# Reshaping a minibinder's interface with a RelE/ParE family toxin

The target is a RelE/ParE family toxin from a type II toxin-antitoxin system of Microcystis. Its binding site combines an exposed β-strand edge, the largely hydrophobic sheet surface beside it, and one face of a neighboring helix.

Target sequence: MPKNDQIRLLEALDTLISDSTKLDIKPLYGRDELRLRVGKYRVLFFEDRDNNLYVITTIKPRGDVYK

The starting design is a 90-residue minibinder: DNNTAYVLVFKNEAKAVDDKAHEKAIKRAMSVVKANKGKDPKVIERKLARELRKLLKDVPVTVTVEAIERVDKKGRRTIYFLILFKDPNQ

The predicted pose of the binder on its target:
């Protein structure tokens, strides 16, 4: 991942942890994961609330869409 | 502690790491972080790399782990572990 994209990703993740209401987050149909849009990327994640742990499972370019 | 969040960030660019191996890697990494909360992020980084390489020892993959610590304006600490799976020699 290019360094500028890494910086943007980390900033979005900081925001997710502190105030998710400002982010473009949607649930994935039929899954426990949530989707976050970060620039040209889509980020799939879930939270382990008991451990204050977030897991980003997938980072995909926006134009790489699976149905 | 109660003011520290942990984030595992997986980026799988390795062809040999299929969905099953990826899921196992996620579960193993989560176990490592849970067992080592509060420790120096570099210690956890090393343990993550060791455990994931051990898990994937028969898989043609390069595993890198980087710990990044960030502190927000409220003093909340977040430790990111960037975990990258790449094809060997790439």
């Amino acid at each position: 991942m290019p360094k500028n994209d890494q910086i943007r990703l980390l900033e979005a993740l900081d925001t997710l942890i502190s105030d998710s209401t400002k982010l473009d987050i949607k649930p994935l149909y039929g899954r426990d994961e949530l989707r976050l849009r970060v620039g040209k990327y889509r980020v799939l994640f879930f939270e382990d609330r008991d451990n204050n742990l977030y897991v980003i499972t997938t980072i995909k370019p926006r134009g790489d869409v699976y149905k | 502690d109660n003011n520290t969040a942990y984030v595992l960030v997986f980026k799988n660019e390795a062809k040999a790491v299929d969905d099953k191996a990826h899921e196992k890697a996620i579960k193993r990494a989560m176990s490592v972080v849970k067992a080592n909360k509060g420790k120096d992020p570099k210690v956890i980084e090393r343990k993550l790399a060791r455990e994931l390489r051990k898990l994937l020892k028969d898989v043609p993959v390069t595993v890198t782990v980087e710990a990044i610590e960030r502190v927000d304006k409220k003093g909340r600490r977040t430790i990111y572990f960037l975990i990258l799976f790449k094809d060997p020699n790439q």

All structures and binding outcomes here come from computation, not measurement.

The binder's first strand pairs with the target's edge strand, with backbone hydrogen bonds running from Y6, L8 and F10 to target N52, Y54 and I56. Its first helix lies across the target's sheet, while its second and third strands face the target's helix. Target residues are always labeled as such, and all others belong to the binder. Each variant is built on the best design so far and compared with it.

## Side chains facing the target's helix and sheet

The first variant combines L56F and R70E, and predicted affinity decreases. R70, on the second strand, lies against target L10 and forms a salt bridge with target D14. Glutamate keeps neither interaction and brings a negative charge near the aspartate. That is the likely cause, although an indirect effect of L56F, away from the interface, cannot be excluded. Both swaps are dropped.

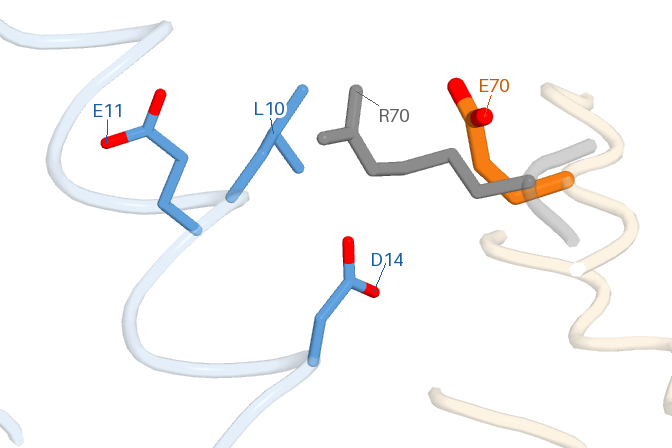
R70E beside target L10, E11 and D14, with the old side chain in gray, the new one in orange and target residues in blue. Each close-up shows one of several predicted models, with close polar atoms joined by dashes; the description keeps to bonds found in a majority of the models.

With I26Q and E66L, predicted affinity is about the same. I26, on the first helix, rests against target F46 and T57, and the more polar glutamine keeps only the threonine contact. Position 66 stays clear of the target, while K11, I68 and L82 lose their contacts. The interface appears to absorb these losses, but neither swap is kept.

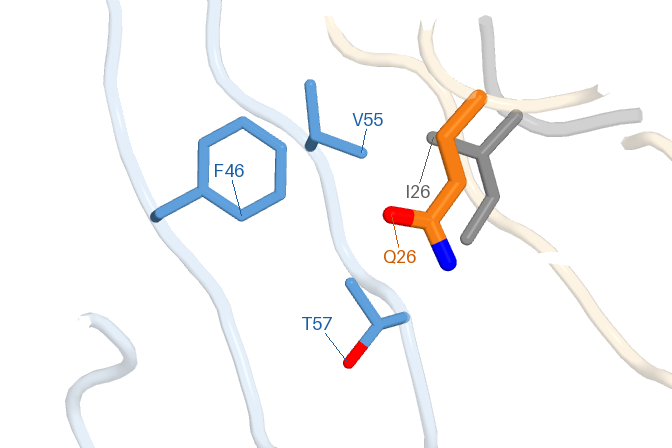
I26Q with target F46, V55 and T57.

Swapping in V7A, M30S and D72N leaves predicted affinity essentially level. M30 spreads across target F46, D48, L53 and V55, whereas the small serine only grazes the last two. A7 loosens the contact with target Y54, and N72 just reaches target S18. Y80 settles closer to target D14 and I17, which may compensate, but the contacts do not clearly explain why so much lost packing is tolerated. The starting design stays.

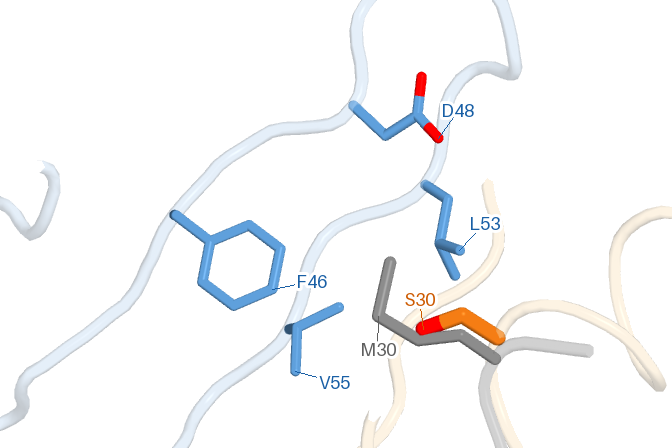
M30S with target F46, D48, L53 and V55.

The pair E66F and R70V lowers predicted affinity and is discarded. Position 66 again lies out of contact. The short, neutral valine gives up arginine's interactions with target L10 and D14, and both I68 and Y80 also lose touch with that leucine. Since acidic and neutral replacements each accompany a decrease, losing the arginine is a better shared explanation than charge repulsion alone.

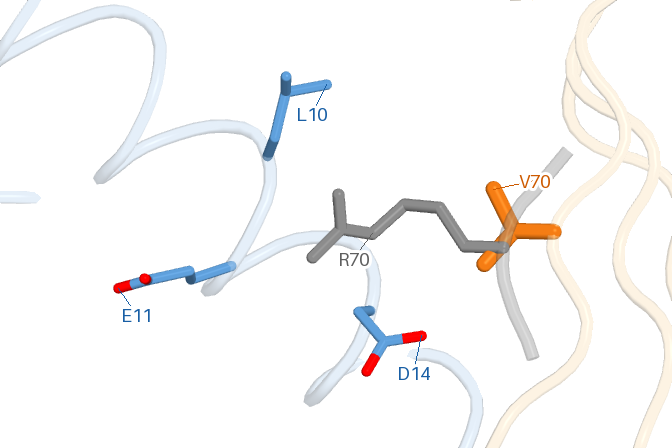
R70V with target L10, E11 and D14.

E23R and R28K, both on the first helix, make no appreciable difference to predicted affinity. Neither position engages the target before or after, so even the charge reversal at 23 has no direct partner to affect. The swaps are not carried forward.

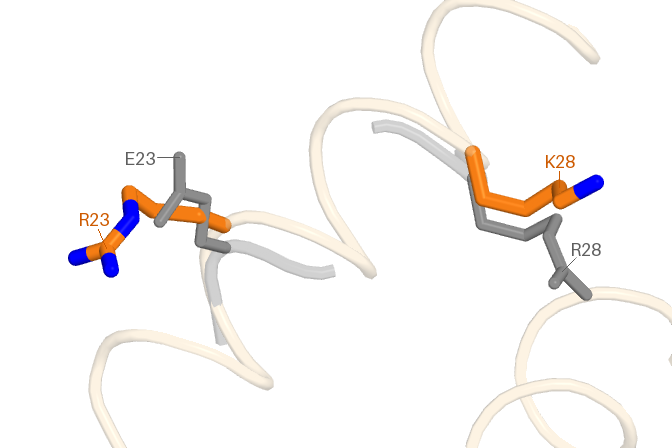
E23R and R28K, with no target residue near enough to draw.

## The paired strand and its surroundings

When Y6T is combined with K37H, predicted affinity holds steady. Position 6 bonds to target N52 and Y54 through its backbone, and threonine, which is well suited to strands, preserves that pairing while touching target L53. H37 loses the lysine's hydrogen bond to the backbone of target N51, and V33 gains contact with target L53. These changes may be minor or may cancel. The starting design remains the best so far.

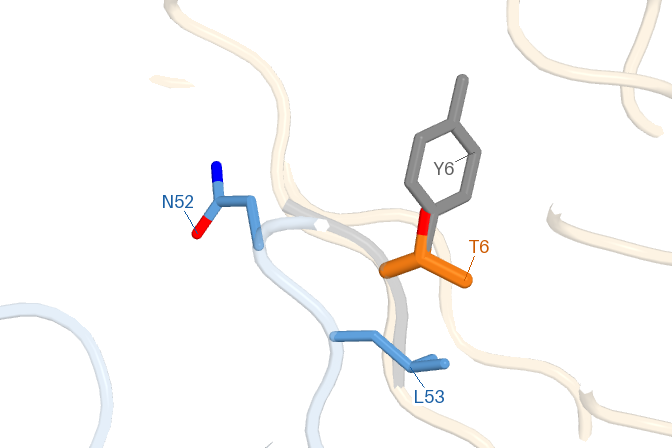
Y6T with target N52 and L53.

The next variant carries N2P, K73E and L84Y, and predicted affinity increases. Loop positions 2 and 73 make no lasting contact with the target. On the third strand, tyrosine reaches farther than leucine and brushes target M1 and Q6. This makes L84Y a plausible contributor, though so light a touch does not establish the cause. All three swaps are kept.

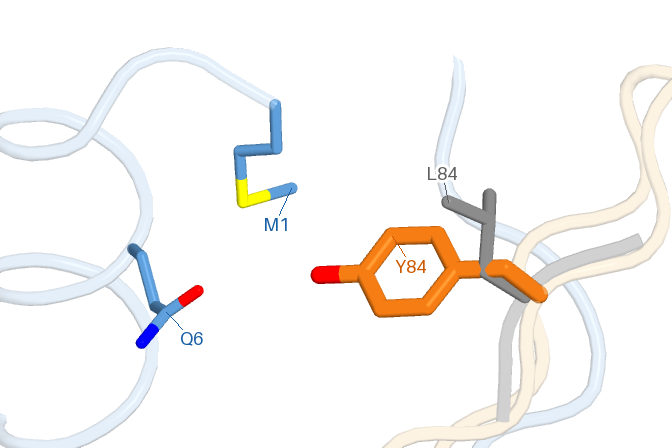
L84Y with target M1 and Q6.

Adding K11F and K57G raises predicted affinity. K11, at the end of the paired strand, contacts only target M1. Phenylalanine keeps that contact and extends to target L9 and I59, a hydrophobic patch that suits an aromatic ring better than a charged amine. V7 also gains contact with target I56. F11 is the likelier source of the increase, although K57G, in a loop outside the interface, is not tested separately. Both join the best design so far.

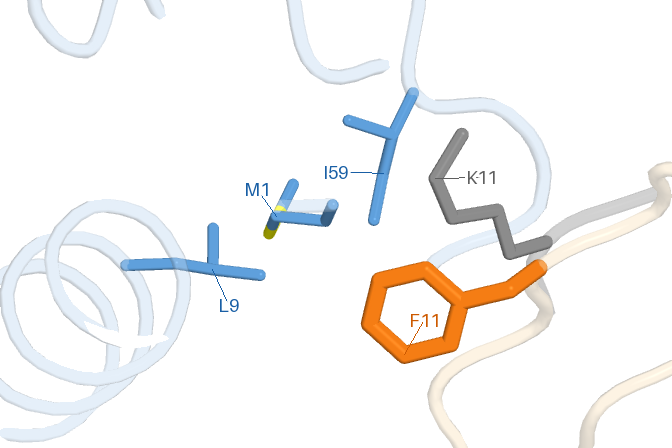
K11F with target M1, L9 and I59.

With P2N, A5R and A21V, predicted affinity is lower. A5, just before the first strand, lightly touches target I17 and N52. Arginine presses against the isoleucine, while T78 loses its own contact there and T4 loses a backbone hydrogen bond to target N52. The long, charged side chain may fit this corner poorly. N2 gives up a faint contact with target N52, and position 21 has none either way. None of these swaps is retained.

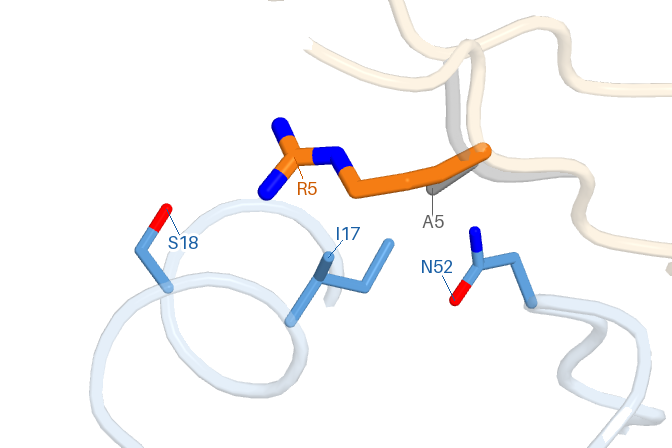
A5R with target I17, S18 and N52.

Pairing A5R with V9I also decreases predicted affinity. R5 again meets target I17, with the same losses at T4 and T78. Isoleucine at 9 keeps valine's contact with target I56 and adds target L13, but V7 slips away from target I56. The repeated pattern casts suspicion on arginine without clearing the isoleucine, and both are dropped.

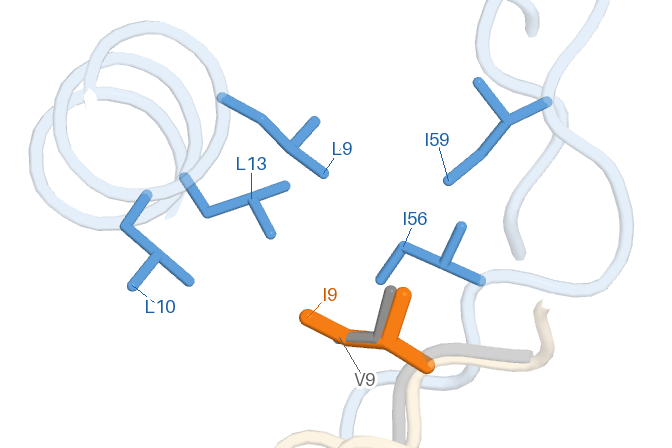
V9I with target L9, L10, L13, I56 and I59.

V9I returns alongside H22L, and predicted affinity is again lower. I9 reaches target L13 as before, and V7 again loses target I56. On the first helix, H22 hydrogen-bonds to the backbone of target T57, which leucine's nonpolar side chain cannot do. Extra bulk at 9, the missing bond at 22, or both could be responsible. The best design so far is unchanged.

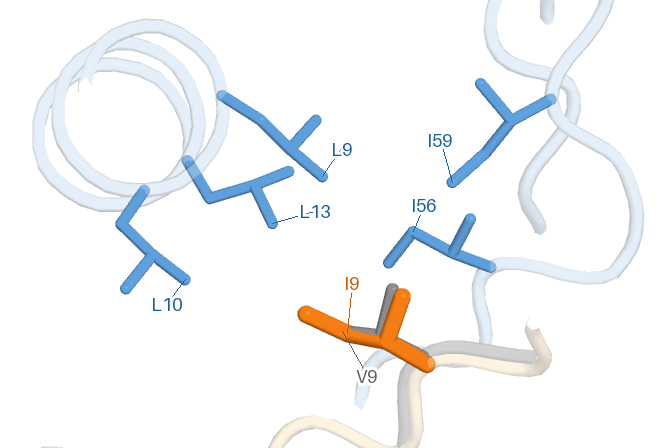
V9I among target L9, L10, L13, I56 and I59.

## The flanks and center of the interface

Together, I26Q and Y80I leave predicted affinity about where it was. Q26 again touches target T57 but not target F46. Y80, on the third strand, lies against target L10 and L13 and hydrogen-bonds to target D14. Isoleucine retains only the hydrophobic contacts, suggesting that the polar ones are dispensable here. F11 also loses target L9, and Y84 loses a hydrogen bond that it makes to target Q6 in the best design so far. Neither swap is adopted.

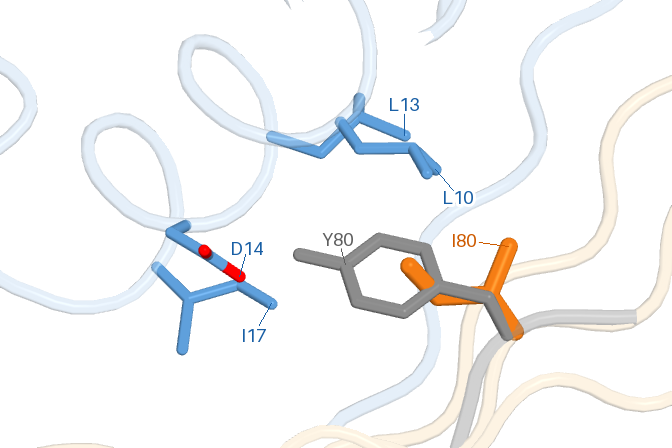
Y80I with target L10, L13, D14 and I17.

For E13Y with K34R, predicted affinity is similar to that of the best design so far, which stays in place. Arginine preserves lysine's salt bridge with target D48 and its contact with target N51, as expected of another long, positive side chain. In the loop after the first strand, Y13 adds a hydrogen bond to the backbone of target M1 without evident benefit, perhaps because water competes well for a chain terminus.

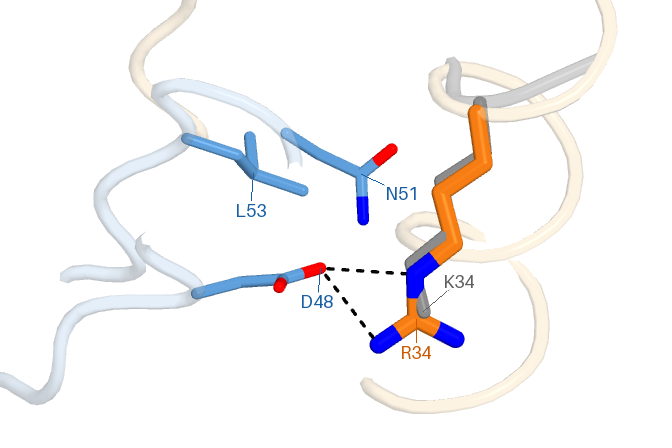
K34R with target D48, N51 and L53.

A variant with V9R, F10Q and I68L shows a large decrease in predicted affinity. F10 normally rests on target V55 and pairs its backbone with target I56. Q10 loses both interactions, and neighboring F11 leaves target M1, L9 and I59. R9 still touches target I56 but places a charge in hydrophobic surroundings, while L68 loses only glancing contacts. The end of the paired strand seems to peel away, probably because of one or both polar swaps. All three are discarded.

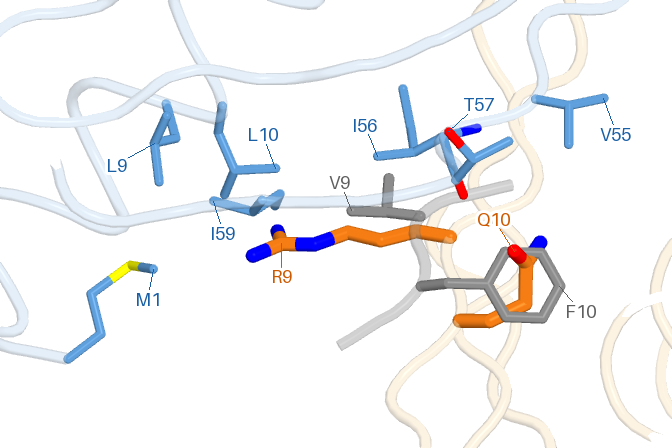
V9R and F10Q with target M1, L9, L10, V55, I56, T57 and I59.

After F11I and Y80D, predicted affinity decreases. Isoleucine is hydrophobic but lacks the ring's reach, losing target M1 and L9 and only skimming target I59. D80 keeps target L10, loses target L13 and the hydrogen bonds to target D14, and puts a negative charge near that aspartate. Since the Y80I variant tolerates losing those bonds, charge or reduced packing is the likelier liability at 80. Either swap could explain the result, and neither is kept.

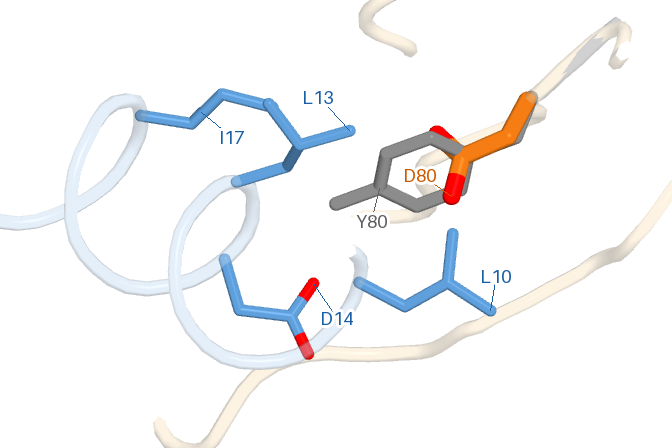
Y80D with target L10, L13, D14 and I17.

The combination V33Y, T78M and Y80I yields roughly unchanged predicted affinity. Y33, on the first helix, lies against target N51 and L53 and hydrogen-bonds to the asparagine's backbone. M78 extends threonine's contact with target I17 to target L13 and D14. Meanwhile, I80 barely reaches target L10 and L13, and the hydrogen bonds from positions 80 and 84 disappear. Gains and losses may balance, and the variant is set aside.

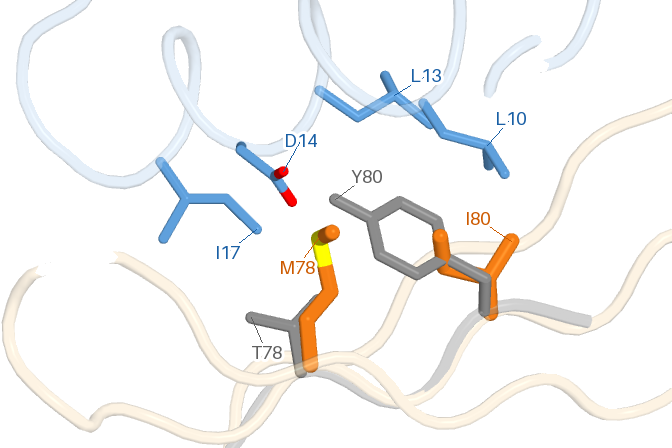
Y80I and T78M with target L10, L13, D14 and I17.

With D1S and A5P, predicted affinity is higher, and both swaps are kept. Position 1 remains out of contact. Proline turns alanine's light touch on target I17 and N52 into close packing, and its ring may also steady the backbone entering the strand. V7 gains target I17, and R70 regains target L10. The hydrogen bond from T4 is lost here too, so that loss alone is unlikely to explain the A5R variants.

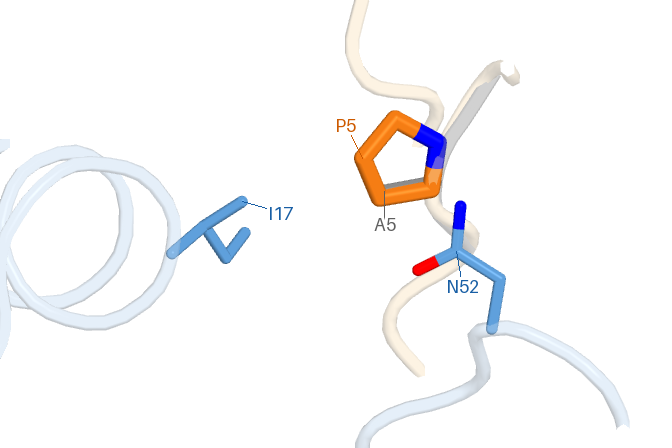
A5P with target I17 and N52.

## The interface as a whole

The best design overall carries D1S, N2P, A5P, K11F, K57G, K73E and L84Y. Its predicted affinity is much higher than that of the starting design, and its interface is modelled with confidence.

Final sequence: SPNTPYVLVFFNEAKAVDDKAHEKAIKRAMSVVKANKGKDPKVIERKLARELRKLLGDVPVTVTVEAIERVDEKGRRTIYFLIYFKDPNQ

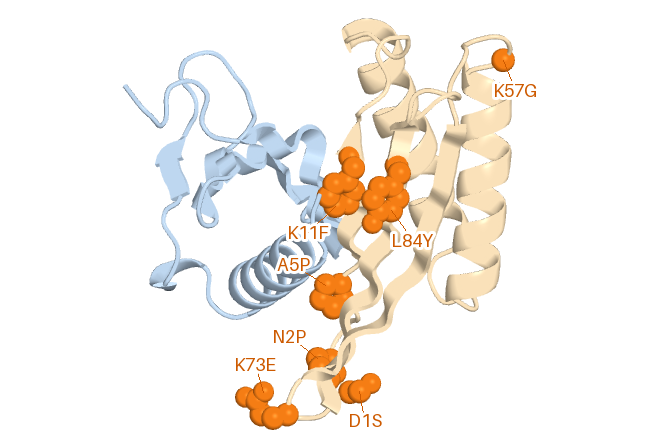
The final complex, with the target in pale blue, the binder in pale orange and side chains that differ from the start as orange spheres.

The predictions favor a binder that extends the target's sheet through backbone pairing at positions 6, 8 and 10, supported by hydrophobic side chains such as L8, V9 and F10. At one end of this strand, they favor an aromatic ring at 11 that reaches target M1, L9 and I59. At the other, they favor a compact proline at 5 against target I17 and N52. Along the target's helix, the preferred pattern is arginine at 70 opposite target D14, a sizable hydrophobic side chain at 80, and possibly tyrosine at 84 near target Q6.

The binder's first helix appears more forgiving, accepting polar side chains at 26 and 30 and either lysine or arginine at 34, although the hydrogen bond from H22 may be worth preserving. Because every variant combines swaps, these individual preferences remain inferences. The predictions argue against removing R70, placing arginine at 5, enlarging V9, trading the ring at 11 for isoleucine, or putting an acid at 80. They argue most strongly against making positions 9 and 10 charged or polar together.